# Designing a minibinder against a four-helix bundle

The target was a four-helix bundle protein from a Saprospiraceae bacterium, possibly one domain of a larger chain. The site was largely helical, mixing aromatic residues and methionines with charged side chains.

Target sequence: MNREAGRWKVKWEKGMVEMGEMGEKGGMRSGPDCMFTFQVDFHYLIMKKKHAFVKELKDRTKKNAINVILLLKAMGNSFDLKVIKYQLVKSATSVAANYRASCLARSQKEFHHKLCIVSEEIDETLFWLEIIKDLGPTYDKELMQRIVTESQEINRIIFKAKMKTRLNENNK

Starting binder, 73 residues: MSRKLTDKEIKASLRVFIRMADEYVEVNPYIASSDDDDDDDDLNFIKKSFAKFLRENMGFDDDQVEEILGLVR

Structure prediction before any mutation:
């Protein structure tokens, strides 16, 4: 459950209880038909907003994987770096591929499972980036920082989604 | 000059806001949440839609809308 949504919802429910004995069902000037039209419009706006977010995150994960590949292309190719480069490209592209796969989930449980995989691949991606930094080859430092920052942000987003889907499962 | 909202009008408006918040939560649970400031973004999205409802469907003027929005702050 969203932390801030829970907080403000409690505040408004208390306000409604304090005024509850005064009201009557069926609103004022907005009759049932007016409410239905508004509900349909609002539902559409929610769907549009949530679809836009999903599209953006698909693009962000893909772009981040491409940035990893570009970072590594500009880097030297010593024996030990070849192994690390392979692992990093694999995990970074798996983040993007598995997030896209999660969007095709057939159930809440399947969606949660796929998000767990994405989370694992992000953590592995951050680990290999850390190894590269510790080995100290020459690389584009600005691109590296962009990749690390984006990977950390994606990680936080996926973590929130994992927690939200787990809570919904427990409330069955 | 704006008239004062009745208690009945305020209660009906707040009931709509609660329904909008409930629907926002329930629609399409299979998506990732936004970043750390997403609660403020979600609340602002709901408030913007609610203000539009108050103006267009309830016929409230700007002062009346601001009064109700102050109650959902």
């Amino acid at each position: 459950m969203n932390r801030e949504a829970g907080r403000w919802k409690v505040k408004w429910e208390k306000g409604m209880v304090e005024m509850g004995e005064m009201g009557e069902k069926g609103g004022m000037r907005s009759g049932p038909d007016c409410m239905f039209t508004f509900q349909v419009d609002f539902h559409y706006l929610i769907m549009k907003k949530k679809h836009a977010f999903v599209k953006e995150l698909k693009d962000r994960t893909k772009k981040n994987a491409i940035n990893v590949i570009l970072l590594l292309k500009a880097m030297g190719n010593s024996f030990d770096l070849k192994v690390i480069k392979y692992q990093l490209v694999k995990s970074a592209t798996s983040v993007a591929a598995n997030y896209r796969a999660s969007c095709l989930a057939r159930s809440q449980k399947e969606f949660h499972h796929k998000l767990c995989i994405v989370s694992e691949e992000i953590d592995e991606t951050l680990f290999w980036l850390e190894i590269i930094k510790d080995l100290g080859p020459t690389y584009d430092k600005e691109l590296m920082q962009r990749i690390v920052t984006e990977s950390q942000e994606i990680n936080r987003i996926i973590f929130k989604a994992k927690m939200k889907t787990r809570l919904n499962e427990n409330n069955k | 000059m704006s008239r004062k909202l009745t208690d009945k009008e305020i209660k009906a408006s707040l009931r709509v806001f609660i329904r909008m918040a409930d629907e926002y939560v329930e629609v399409n649970p299979y998506i990732a949440s936004s970043d750390d400031d997403d609660d403020d973004d979600d609340l602002n999205f709901i408030k913007k839609s609610f203000a539009k409802f108050l103006r267009e469907n309830m016929g409230f003027d700007d002062d009346q809308v601001e009064e109700i929005l102050g109650l959902v702050r």

All structures and effects below are computed predictions, and none was tested experimentally. Each mutant was built on the best design so far, called the reference, and compared with it. Mutations always refer to the binder.

## 1. S34A

S34A was predicted to be unfavorable. It removed a hydroxyl from a binder loop, but neither the start nor the mutant could be placed reliably on the target, so contacts offered no explanation.

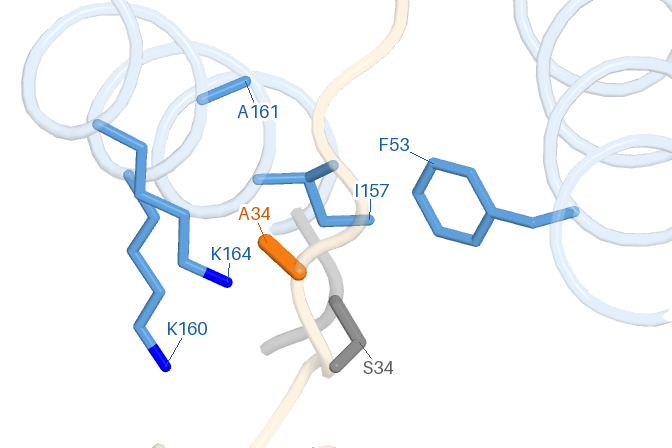
S34A near target I157 and K160, with the old side chain gray, the new one orange and target residues blue. Only one of the repeated predictions is pictured each time, with dashes for its possible hydrogen bonds; the discussion ignores those that don't recur across predictions.

## 2. N28E

The N28E mutant's affinity probably rose far above the reference's. With a neutral asparagine at this position in helix 1, the binder had no dependable pose. The glutamate formed a salt bridge with target K164, suggesting that charge pairing helped settle the binder. This became the reference.

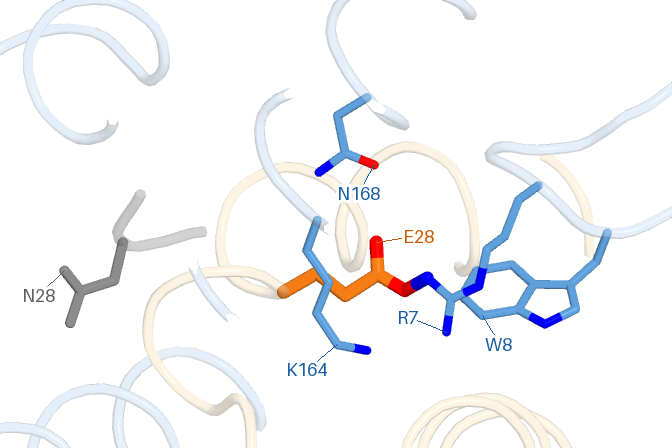
N28E near target R7 and K164, with the old binder laid onto the new pose.

## 3. D39L

D39L loosened the binder's predicted hold. The aspartate in helix 2 had only grazed target K164, and leucine found no lasting partner. Helix 1 gained packing on target M1, V17 and E18, but losing a negative charge near a lysine may have mattered more.

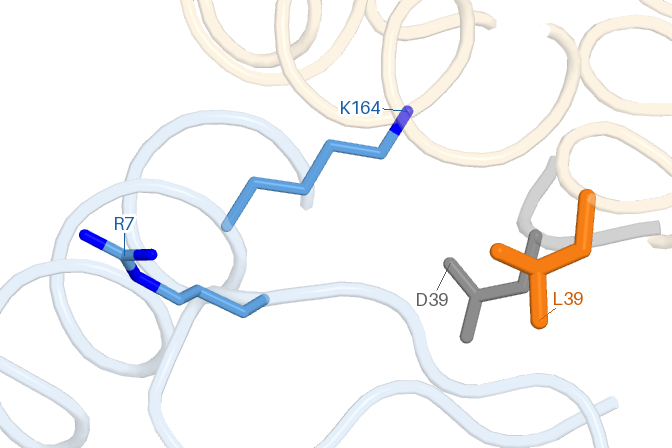
D39L with target R7 and K164.

## 4. F17S

The F17S mutant showed poorer binding in the model. The phenylalanine in helix 1 had rested on target V10, whereas the serine lay against target F42 in a different pose. Losing the large hydrophobic ring may have unsettled the earlier arrangement.

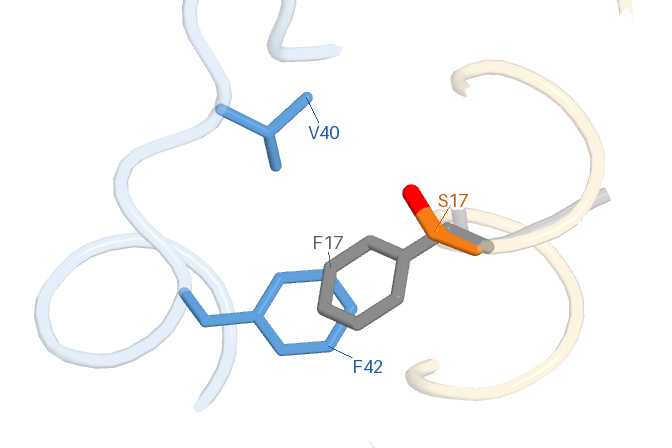
F17S near target V40 and F42, with the old binder laid onto the new pose.

## 5. S49Q

Against the reference, S49Q was predicted to give a better binder. Serine in helix 2 had touched target F42, and the longer glutamine reached L45 as well, probably covering more nonpolar surface. Binder R19 also gained packing on target Q39. The reference now carried N28E/S49Q.

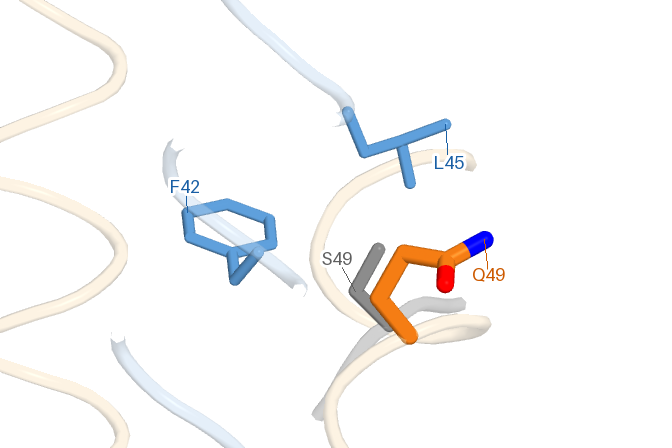
S49Q with target F42 and L45.

## 6. F53L

F53L was strongly unfavorable in the prediction. The ring in helix 2 had spanned target M35 and F38, while leucine kept only F38. The pose shifted: binder V25 met target W12, but binder V16 and R19 lost target F38 and Q39, respectively. Leucine was apparently too small for this patch.

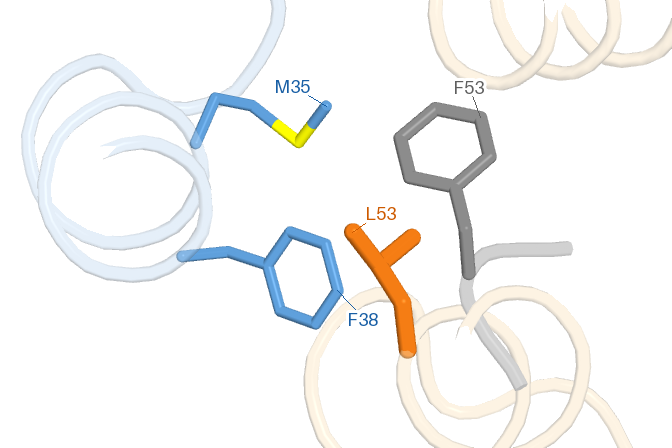
F53L with target M35 and F38.

## 7. Y30L

The Y30L mutant's affinity probably sank far below the reference's. The tyrosine in helix 1 had lain against target K50, V54 and F111, and with leucine no reliable pose remained. A broad ring likely suited this surface, where it could meet both another aromatic and a lysine's aliphatic stem.

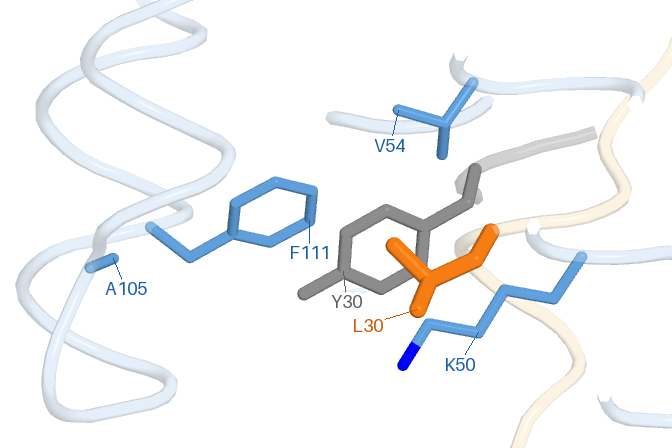
Y30L with target K50, V54 and F111.

## 8. A21R/Y24M/Y30M

A21R/Y24M/Y30M left the modelled hold much looser. In helix 1, A21 had sat against target W8, Y24 had brushed target I46 and K49, and Y30 had covered target K50, V54 and F111. The mutant could not be docked with confidence. This echoed Y30L, although the three mutations could not be judged separately.

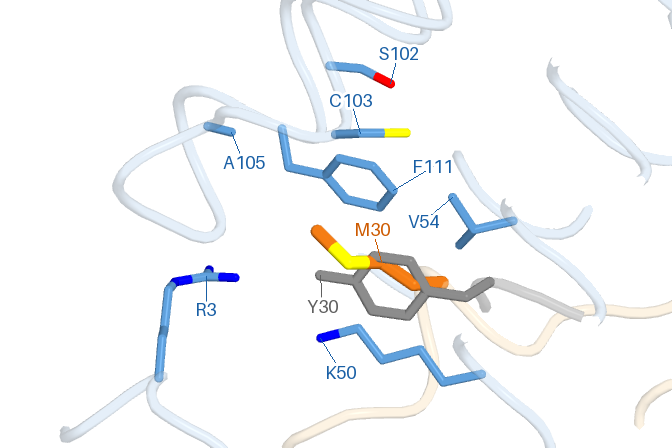
Y30M with target K50, V54 and F111.

## 9. D39L

D39L, now on the N28E/S49Q background, again showed poorer predicted binding. Here the aspartate had formed a salt bridge with target R7. Leucine made no persistent contact, and the pose moved, bringing binder R15 onto target M22. Both tests suggested that an acid suited this basic neighborhood.

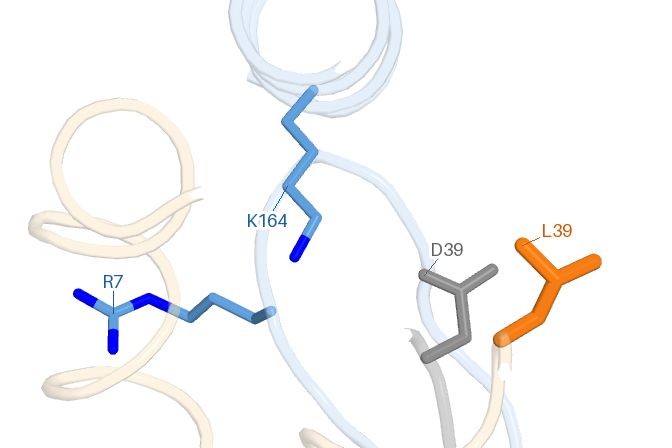
D39L with target R7 and K164.

## 10. R19F/E23Q/P29K

Against the reference, R19F/E23Q/P29K was predicted to give a far poorer binder. Along helix 1, R19 had packed against target Q39, and E23 had lightly touched target Q39, F42, H43 and I46. P29 had nestled among target Q108, F111, K164 and T165. No trustworthy pose survived. A new lysine beside target K164 might have been repelled, but no mutation was isolated.

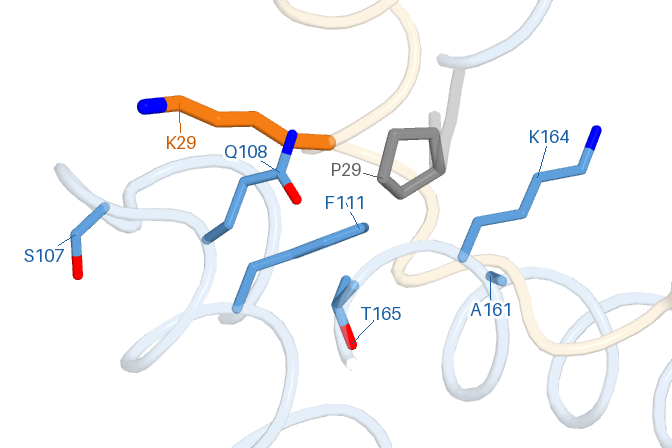
P29K near target F111 and K164, with the mutant laid onto the earlier pose.

## 11. P29V

P29V was computed to be unfavorable. Valine kept all of proline's partners, but the neighboring binder residues V27 and Y30 lost target M47 and V54, respectively, and binder V16 lost target F38. Binder I31 gained a backbone hydrogen bond to target K164, and binder F45 met target I46. Proline's rigid ring may have served to position its neighbors.

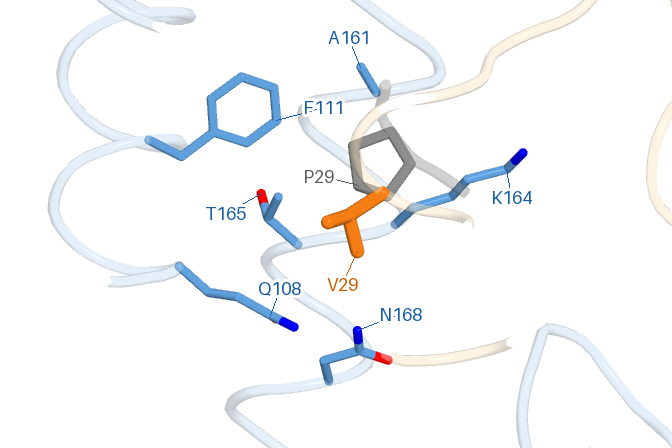
P29V with target Q108, F111, K164 and T165.

## 12. I10F/V27Y/L71T

The I10F/V27Y/L71T mutant's affinity probably fell far below the reference's. Binder I10 in helix 1 and L71 in helix 3 had both contacted target W12, and L71 had shared a backbone hydrogen bond with target K11. Binder V27 had fitted against target I46, M47 and K50. The pose became uncertain, perhaps through crowding by the new rings or loss of leucine's packing.

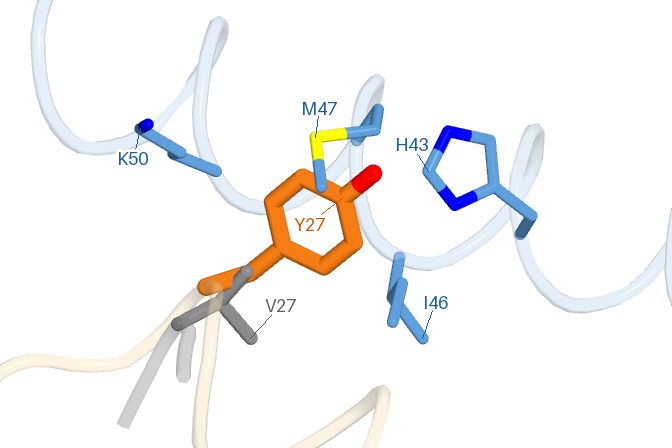
V27Y near target I46, M47 and K50, with the mutant laid onto the earlier pose.

## 13. I18V/E26K/M58N

I18V/E26K/M58N greatly loosened the predicted hold. In helix 1, V18 kept isoleucine's contact with target V10 and added target M19, while K26 only skimmed target Q108, where glutamate had made a backbone hydrogen bond. Position 58 in helix 2 had no stable partner either way.

The pose shifted, and binder V16, R19 and V27 lost packing, despite new contacts with target V10 and W12. The charge reversal was a plausible cause, but was never tested alone.

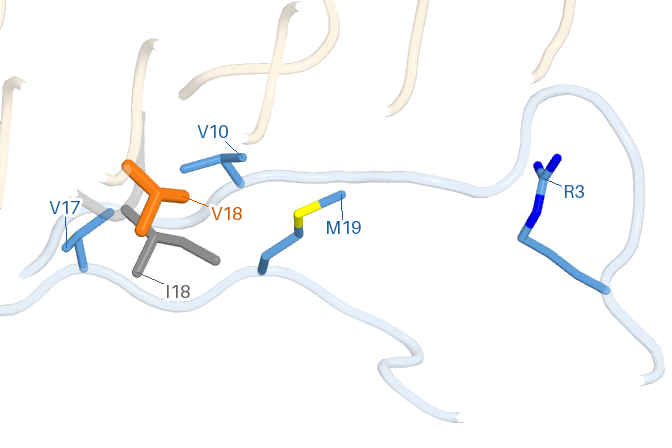
I18V with target V10 and M19.

## 14. V25A/S34A/N57V

The V25A/S34A/N57V mutant showed better binding in the model. In helix 2, N57 had only skirted target C34 and F38, whereas valine packed against both and M35, a sensible match for nonpolar surface. Both alanines made only glancing contacts: position 25 in helix 1 lost a backbone hydrogen bond to target Q108, and loop position 34 lost a hydrogen bond to target E153.

In the shifted pose, binder K8, A12 and M20 gained target M22, M19 and W12, respectively, while binder L14 and V16 lost contacts. No single mutation could be credited, and S34A alone had fared worse on the starting design. All three entered the reference.

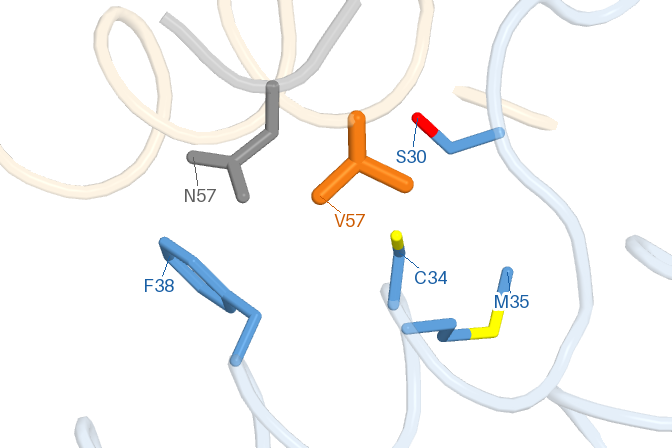
N57V with target C34, M35 and F38.

## 15. V27T

Against the reference, V27T was predicted to give a much poorer binder. Valine in helix 1 had packed against target I46, M47 and K50, and with threonine no convincing pose was found. The two are similar in shape, so the likely cost was putting a hydroxyl against nonpolar surface.

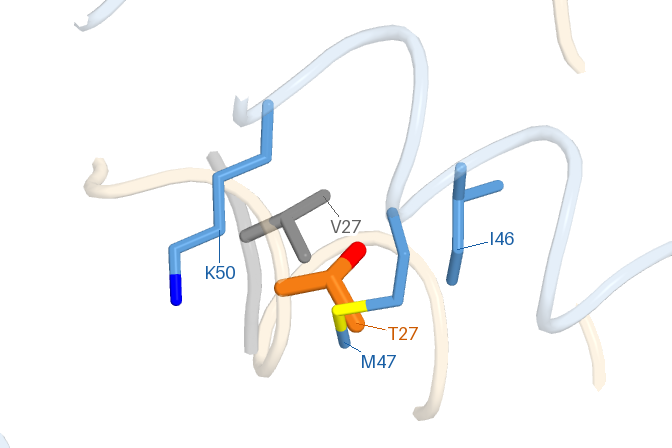
V27T near target I46, M47 and K50, with the mutant laid onto the earlier pose.

## 16. F53E

F53E was predicted to be highly unfavorable. The ring now contacted target M19, M35 and F38, and glutamate left the binder without a dependable placement. Together with F53L, this suggested a need for both bulk and hydrophobicity.

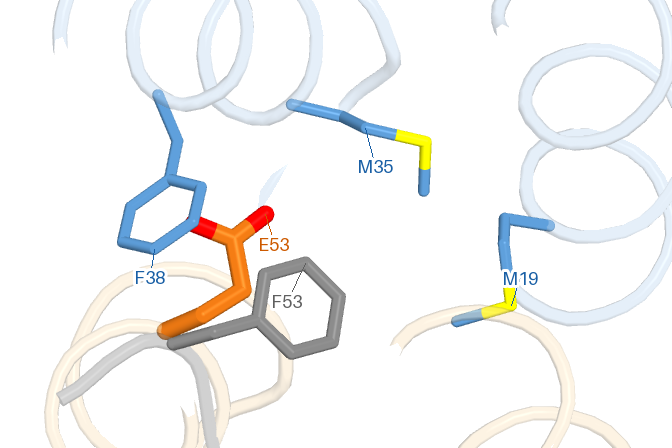
F53E near target M19, M35 and F38, with the mutant laid onto the earlier pose.

## What the predictions favor

The best design carried V25A/N28E/S34A/S49Q/N57V. It had a confidently modelled interface and was predicted to bind far better than the start.

Final binder: MSRKLTDKEIKASLRVFIRMADEYAEVEPYIASADDDDDDDDLNFIKKQFAKFLREVMGFDDDQVEEILGLVR

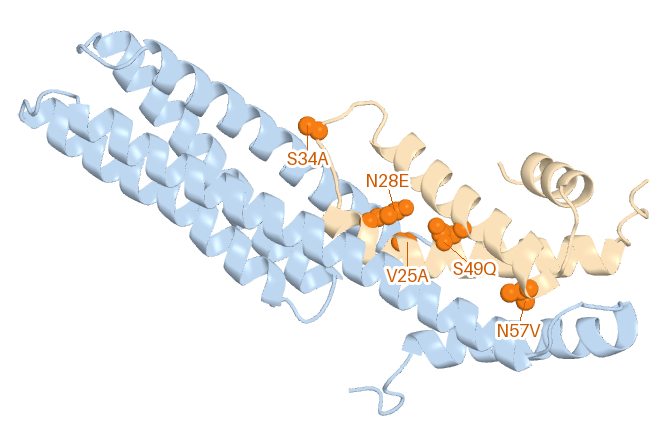
The final complex, with the target pale blue, the binder pale orange and side chains that differ from the start as orange spheres.

In helix 1, the predictions favored a nonpolar valine at 27 against target I46 and M47, proline at 29 against target Q108 and F111, and tyrosine at 30 against target K50, V54 and F111. In helix 2, they favored phenylalanine at 53 on target M19, M35 and F38, and glutamine over serine at 49 on target F42 and L45. Valine at 57 fitted beside target C34, though its contribution was not isolated.

Acids were favored near the target's basic residues. Binder E28 brought the first confident pose, although in the final model the salt bridges to target K164 came from binder D38, D39 and D42, while binder E26 paired with target R7.

The changes to avoid were polar groups at binder positions 27 and 53, leucine in place of the rings at 30 and 53, loss of the proline at 29, and removal of the charge at 39.